Scientist: What is the target, and where does the binder sit?

Colleague: It is the antitoxin HipB from Escherichia coli. An 83-residue minibinder sits against a patch of hydrophobic helix residues and the neighbouring loops. Every structure and binding effect here comes from computational prediction, not laboratory measurement.

Scientist: The target sequence is: MMSFQKIYSPTQLANAMKLVRQQNGWTQSELAKKIGIKQATISNFENNPDNTTLTTFFKILQSLELSMTLCDAKNASPESTEQQNLEW

The starting binder is: SNADDDDRIRVEIPLPPATGPARRIRRARRRVRRAIRRHFPRRRHEVVARERGDRATLIVAIGLRDLSELFRLLRLLRAVLAQ

A model of the two together, with the target as the first chain:
């Protein structure tokens, strides 16, 4: 998946990931079942992500078939968010 | 060993191309460690430098609870390493 903008906050990240889910026609319930969490957890991530645990975040990221990288802001990729073998 | 050590995330930060010696890499590592201790007090963490050819990467392994802490760490690292 190609992200297209710099992401500087949990809210920007959640908005970008929600767009990916919607573009693929996936519902929150479908993703929740896929990764073994409650639909309400995905809803809360999309609407109020600041307190989403990193474990939950990376499960959602994986379910969307996304990956992220950290880049220097001067040379940043448009979809960069830090991810490097992050497990919880 | 403790299984909680595997709950840390890893942040890999490419350092700018260096014309100086490895001393510059060690300074960046120290500055990052100091900043982490100041802004995430008593947080278990590890900062190491890894070299790939003429480039170096700083690896920060740290236990973070949520996205707010992650973005706070990223802003901190950006500020520390910009200078």
């Amino acid at each position: 998946m190609m992200s297209f903008q710099k992401i500087y906050s949990p809210t920007q990240l959640a908005n970008a990931m929600k767009l990916v889910r919607q573009q693929n026609g996936w519902t929150q319930s479908e993703l929740a079942k896929k990764i073994g969490i409650k639909q309400a957890t995905i809803s809360n991530f999309e609407n109020n992500p600041d307190n989403t645990t990193l474990t939950t975040f990376f499960k959602i990221l994986q379910s969307l078939e996304l990956s992220m990288t950290l880049c220097d802001a001067k040379n940043a990729s448009p979809e960069s968010t830090e991810q490097q073998n992050l497990e919880w | 060993s403790n299984a909680d050590d595997d709950d840390r995330i890893r942040v890999e930060i490419p350092l700018p191309p260096a014309t100086g010696p490895a001393r510059r890499i060690r300074r960046a590592r120290r500055r990052v460690r100091r900043a982490i201790r100041r802004h995430f007090p008593r947080r278990r963490h590890e900062v190491v430098a890894r070299e790939r050819g003429d480039r170096a990467t700083l690896i920060v392994a740290i236990g973070l609870r949520d996205l707010s802490e992650l973005f706070r760490l990223l802003r901190l690292l950006r500020a520390v390493l910009a200078q």

How do they meet?

Colleague: On the binder's second helix, Leu67 and Phe71 lie around target Pro10, while Leu74 touches target Leu70. Binder Ile9, Leu64 and Leu70 gather around target Leu54. The backbones of binder Arg65, Leu67 and Ser68 hydrogen-bond to those of target Leu54, Thr52 and Asp50, respectively.

Scientist: For the first trial, true or false: serine in place of the binder's Phe71 strengthens binding.

Colleague: False; predicted binding gets weaker. The ring covers target Ile7, Tyr8, Ser9, Pro10 and Leu13, and with serine the binder has no reliable placement. A small polar side chain probably offers this patch too little hydrophobic surface.

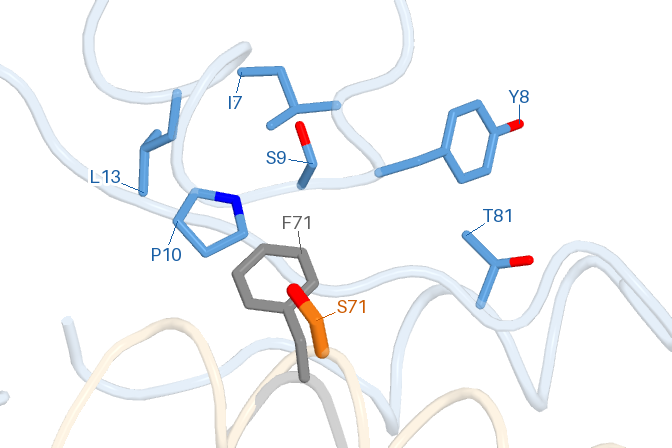
Serine in place of Phe71 near target Tyr8, Pro10 and Leu13, with the old side chain gray, the new one orange and target residues blue. Here and below, any dashes link polar atoms that lie close in one sampled model; the discussion ignores those that don't recur across predictions.

Scientist: What does isoleucine in place of Leu64 do to binding?

Colleague: It weakens predicted binding. Leu64, on the third strand, rests against target Leu54, while the variant's pose is uncertain. Both side chains are hydrophobic, so branching closer to the backbone may spoil the fit.

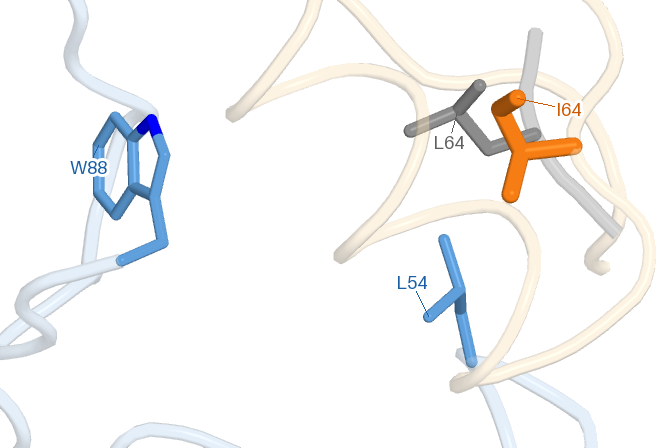
Isoleucine in place of Leu64, with target Leu54 and Trp88.

Scientist: Is phenylalanine in place of both Asp66 and Leu67 expected to enhance or reduce affinity?

Colleague: It is expected to reduce it. Loop residue Asp66 touches target Asn51, and Leu67 nestles among target Pro10, Phe45, Leu54 and Phe57. No dependable arrangement emerges with the rings. Crowding is plausible, but neither mutation can be blamed separately.

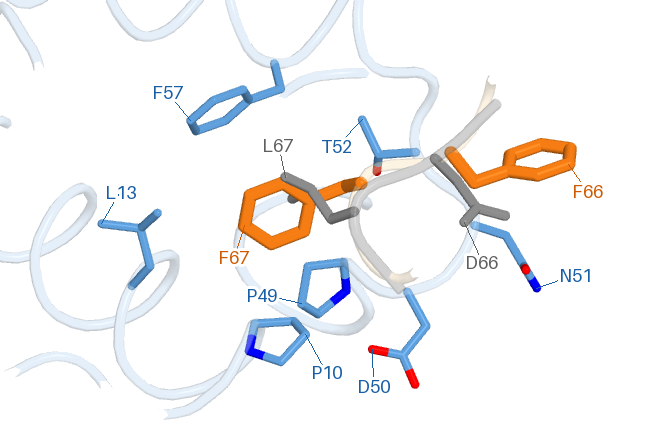
Phenylalanine in place of Asp66 and Leu67, with target Pro10, Asn51 and Phe57.

Scientist: Does the variant with valine in place of Asp7 bind more tightly than the best design so far?

Colleague: No, about as tightly, by prediction. Asp7 sits in a binder loop without lasting target contact, so there may be little to lose. Where the valine lies is uncertain.

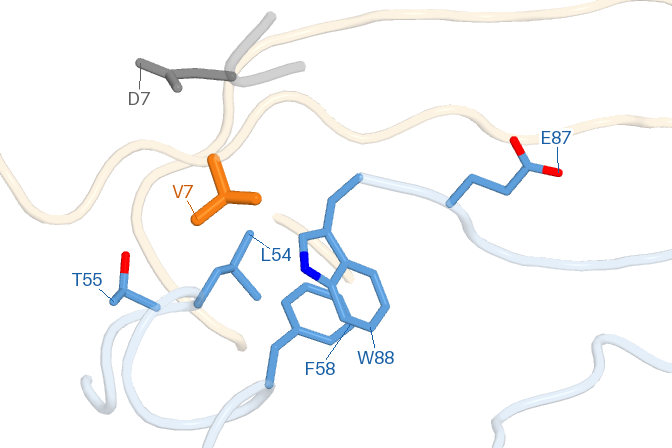
Valine in place of Asp7, with target Leu54, Thr55 and Phe58.

Scientist: True or false: isoleucine in place of Asp7 strengthens binding.

Colleague: False; modelled binding is essentially unchanged. The pose is again unresolved, with no evidence that a larger hydrophobic group finds a partner.

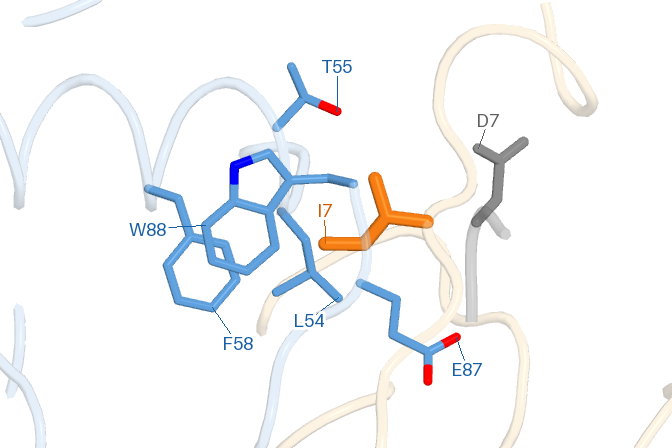
Isoleucine in place of Asp7, with target Leu54, Thr55 and Phe58.

Scientist: What do valine in place of Ile9 and threonine in place of Ile59 do together?

Colleague: Nothing notable; predicted binding holds steady. On the first strand, Val9 keeps the contact with target Leu54 and adds Phe58. Position 59, on the third strand, has no consistent target contact either way. Binder Asp6 and Asp7 gain hydrogen bonds to target Thr55, and binder Asp66 meets target Asp50. These additions bring no clear benefit, and neither mutation is kept.

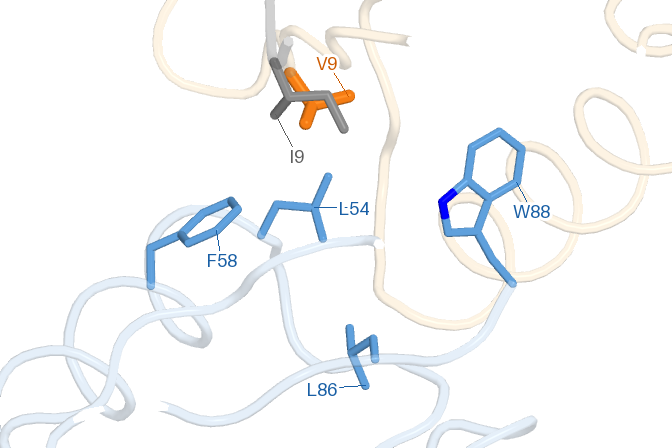
Valine in place of Ile9, with target Leu54 and Phe58.

Scientist: Is valine in place of Leu74 expected to raise or lower affinity?

Colleague: It is expected to lower it. Leu74 reaches from the second helix to Leu70 on a target strand. Valine may be too short for that, though the variant cannot be placed with confidence.

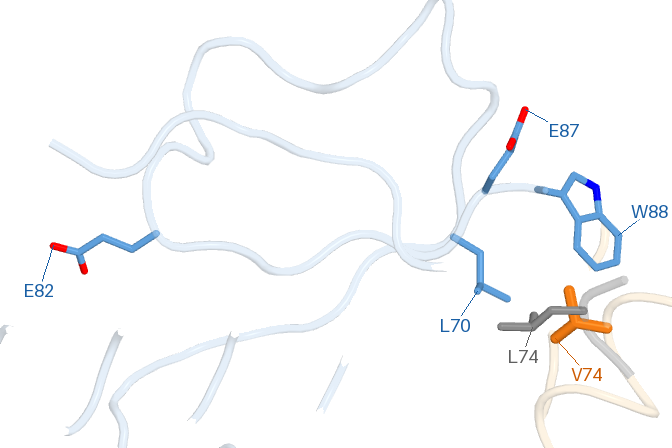
Valine in place of Leu74, with target Leu70 and Trp88.

Scientist: With leucine in place of Gly63 and tyrosine in place of Phe71, does the binder hold more tightly?

Colleague: No, less tightly in the prediction. Gly63, on the third strand, has no regular target partner, whereas Phe71 covers the patch around target Pro10. The added bulk or the new hydroxyl could interfere, but an uncertain pose with both mutations cannot tell us which.

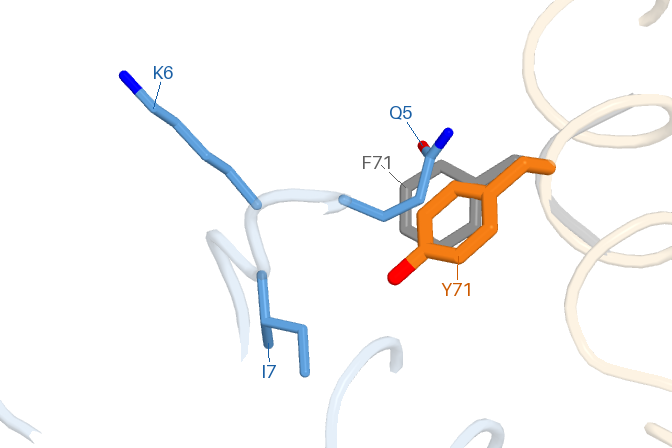
Tyrosine in place of Phe71, with target Gln5, Lys6 and Ile7 and the old binder overlaid on the new pose.

Scientist: True or false: asparagine in place of Asp66, with tyrosine in place of Leu67, strengthens binding.

Colleague: False; computed binding gets weaker. The contacts with target Asn51 and the pocket beside target Phe57 give way to an unreliable pose. A large ring with a polar tip may suit that pocket poorly, although this trial does not isolate it.

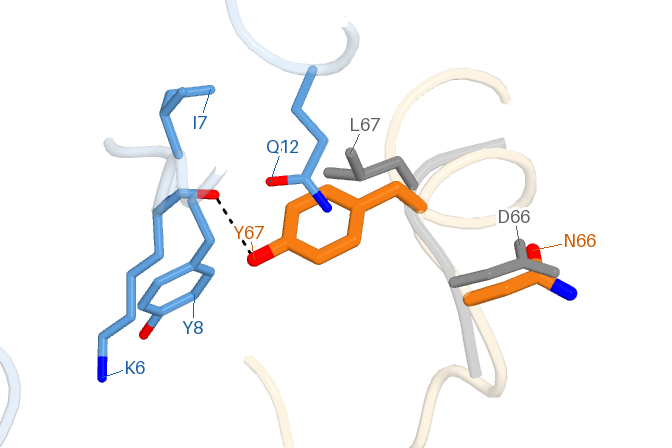
Asparagine in place of Asp66 and tyrosine in place of Leu67, with target Ile7, Tyr8 and Gln12 and the old binder overlaid on the new pose.

Scientist: What does methionine in place of Leu67 do?

Colleague: It weakens predicted binding, and the binder no longer docks convincingly. Methionine is hydrophobic but longer and more flexible, which suggests that the pocket prefers leucine's compact, branched shape.

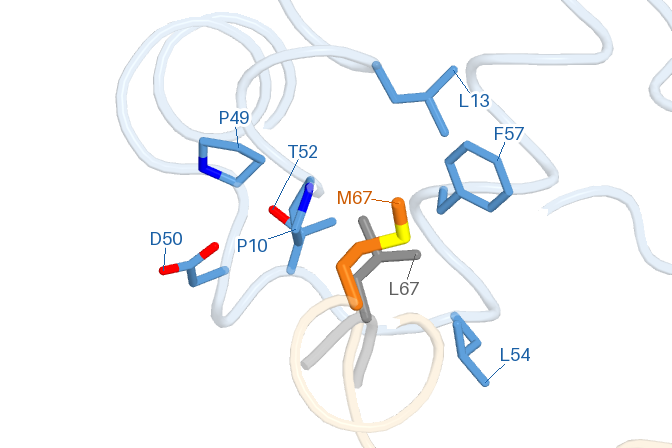
Methionine in place of Leu67, with target Pro10, Leu13, Leu54 and Phe57.

Scientist: Is asparagine in place of Asp7 expected to enhance or reduce affinity?

Colleague: It is expected to do neither. Aspartate has no stable contact here, and asparagine's placement is unclear. As with valine and isoleucine, losing the charge seems to matter little. The starting binder remains the best design so far.

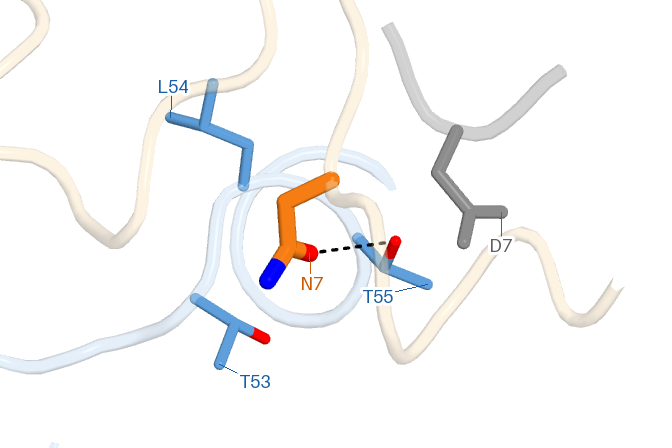
Asparagine in place of Asp7, with target Thr53, Leu54 and Thr55 and the old binder overlaid on the new pose.

Scientist: Does the variant with glutamate in place of Arg10 bind more tightly than that design?

Colleague: Yes, slightly more tightly, by prediction, and it becomes the best design so far. Neither side chain at this first-strand position steadily touches the target. Elsewhere, binder Asp7 gains a hydrogen bond to target Thr55, and binder Leu74 meets target Trp88. Any benefit of the charge reversal appears indirect.

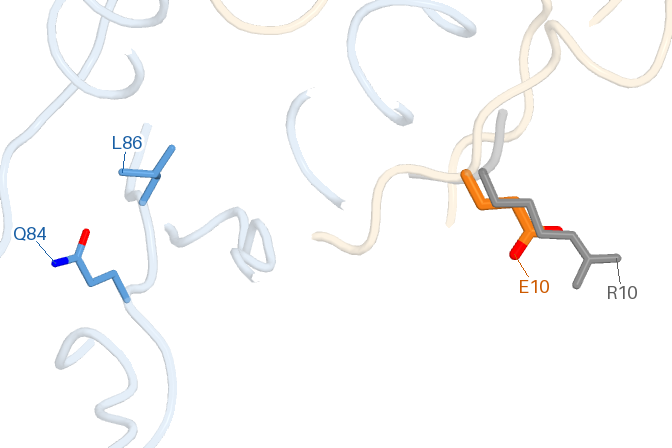
Glutamate in place of Arg10, with target Gln84 and Leu86.

Scientist: True or false: on this new background, tyrosine in place of Leu67 strengthens binding.

Colleague: False; predicted binding gets far weaker. Leucine here fits among target Pro10, Leu13, Phe45 and Phe57, with its backbone bonded to target Thr52. Tyrosine yields no trustworthy pose, again suggesting a pocket that is selective about shape.

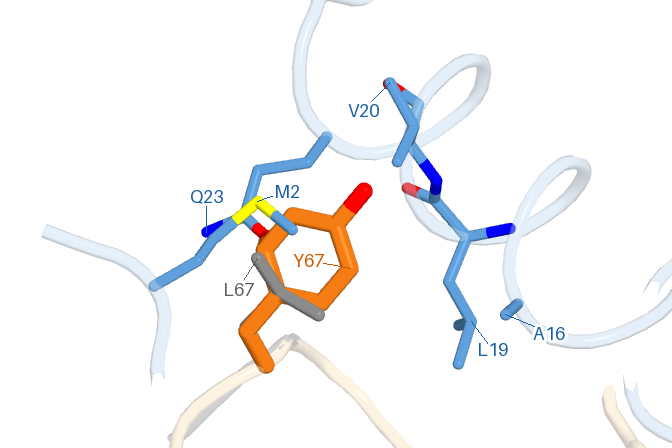
Tyrosine in place of Leu67, with target Ala16, Leu19 and Val20 and the old binder overlaid on the new pose.

Scientist: What does arginine in place of Asp66 do to binding?

Colleague: It strengthens predicted binding and is carried forward alongside Glu10. Arginine still lies against target Asn51 and adds a hydrogen bond to its backbone. Binder Arg65 recovers its starting backbone bond with target Leu54, and binder Ser68 gains a bond to the backbone of target Asp50. Binder Asp7, Leu64 and Leu67 lose contact with target Thr55, Leu54 and Phe45, respectively. Better hydrogen bonding along the target loop may outweigh those losses, perhaps helped by a positive charge near its Asp50.

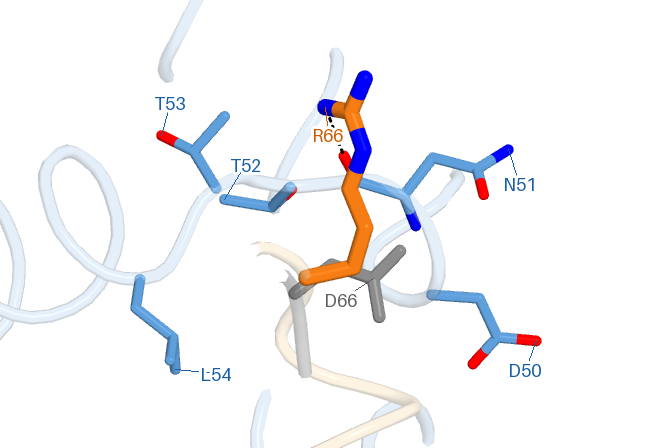
Arginine in place of Asp66, with target Asp50, Asn51 and Thr52.

Scientist: Is valine in place of Phe71 expected to raise or lower affinity?

Colleague: Neither; expected affinity is about the same, so phenylalanine stays. Valine keeps target Ser9 and Pro10, gives up Ile7, Tyr8 and Leu13, and reaches Trp88. Binder Val11, Pro14 and Leu67 pick up target Leu70, Cys71 and Phe45, respectively, while binder Ile9 leaves target Leu54. Unlike serine, a small hydrophobic residue seems tolerable, possibly because other packing compensates.

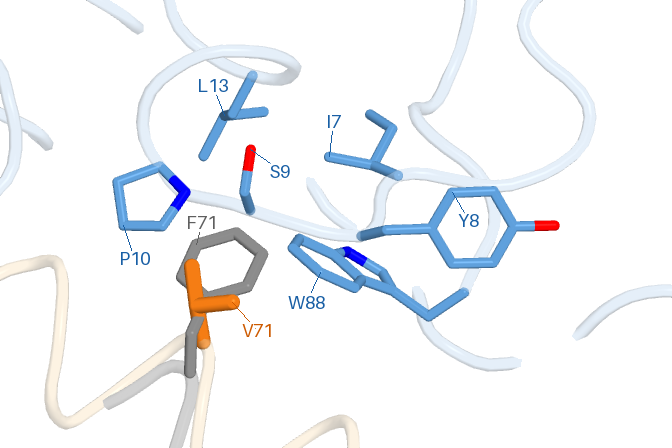
Valine in place of Phe71, with target Ser9, Pro10 and Trp88.

Scientist: With phenylalanine in place of Ser68 and isoleucine in place of Arg78, is binding tighter than in the best design so far?

Colleague: No, it is predicted to be less tight. Both sit on the second helix. Phe68 keeps the backbone-to-backbone bond with target Asp50 but loses serine's additional hydrogen bond and packing there. Arg78 only grazes target Tyr8, Ala73 and Trp88, whereas isoleucine settles against target Leu70 and Trp88. Binder Asn2 and Asp6 gain bonds to target Thr55, and binder Leu67 loses target Leu13. The losses at Asp50 may dominate, but the mutations are not tested apart.

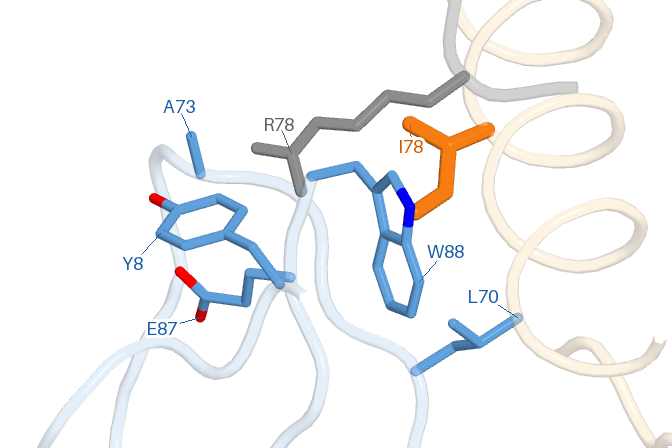
Isoleucine in place of Arg78, with target Tyr8, Leu70 and Trp88.

Scientist: True or false: alanine in place of Ile9, with arginine in place of Pro16, strengthens binding.

Colleague: True, predicted binding improves, and both are kept. Ala9 touches target Phe58, where isoleucine touches Leu54. In a binder loop, Pro16 has no steady partner, but Arg16 lies against target Asp72, an opposite charge, though also near the like-charged target Lys74. Binder Leu15 and Leu81 gain target Trp88, and binder Leu64 regains target Leu54. The broader packing may help, but neither mutation earns the credit alone.

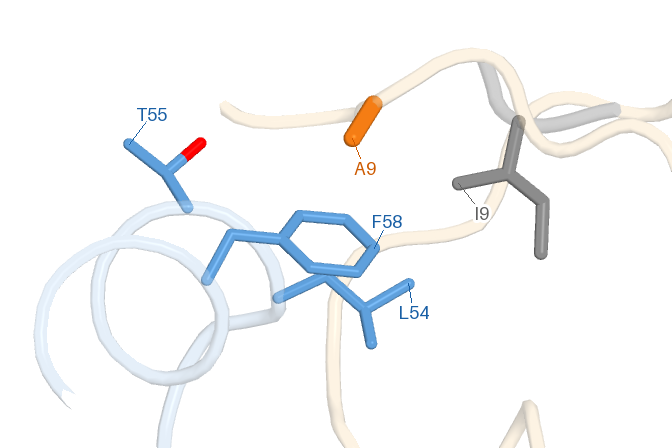
Alanine in place of Ile9, with target Leu54, Thr55 and Phe58 and the old binder overlaid on the new pose.

Scientist: Which design is best overall?

Colleague: That one, carrying Ala9, Glu10, Arg16 and Arg66. It is predicted to bind far better than the start, with moderate confidence in its interface.

Its sequence is: SNADDDDRAEVEIPLRPATGPARRIRRARRRVRRAIRRHFPRRRHEVVARERGDRATLIVAIGLRRLSELFRLLRLLRAVLAQ

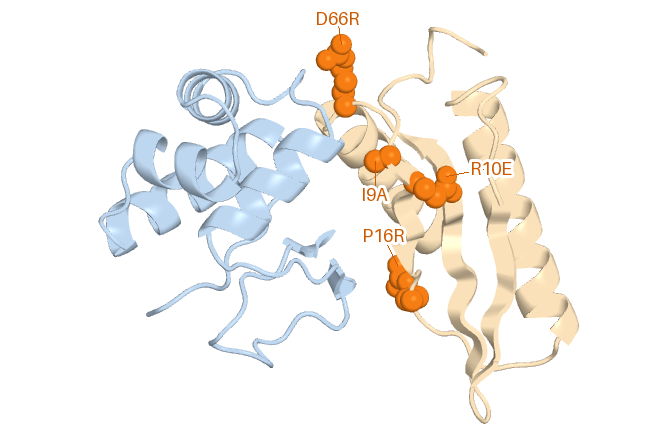
The final complex, with the target pale blue, the binder pale orange and side chains that differ from the start as orange spheres.

Scientist: So what does this target want from a binder?

Colleague: The predictions favor leucine at binder position 67, against target Pro10, Leu13 and Phe57, and a hydrophobic residue at 71, either phenylalanine or valine. They favor leucines at 64, against target Leu54, and at 74, against target Leu70 and Trp88. Binder Ile13, Leu15, Leu77 and Leu81 also surround that tryptophan. Along target Asp50 to Leu54, they favor backbone hydrogen bonding, supported by binder Arg66 and probably Ser68. Binder Ala9 and Arg16 are favored as a pair, and Glu10 slightly.

Replacing binder Asp7 offers no predicted gain. The changes to avoid, by these predictions, are aromatic rings or methionine at 67, serine at 71, isoleucine at 64 and valine at 74. At this site, hydrophobic side chains seem to need a matching shape and reach as well.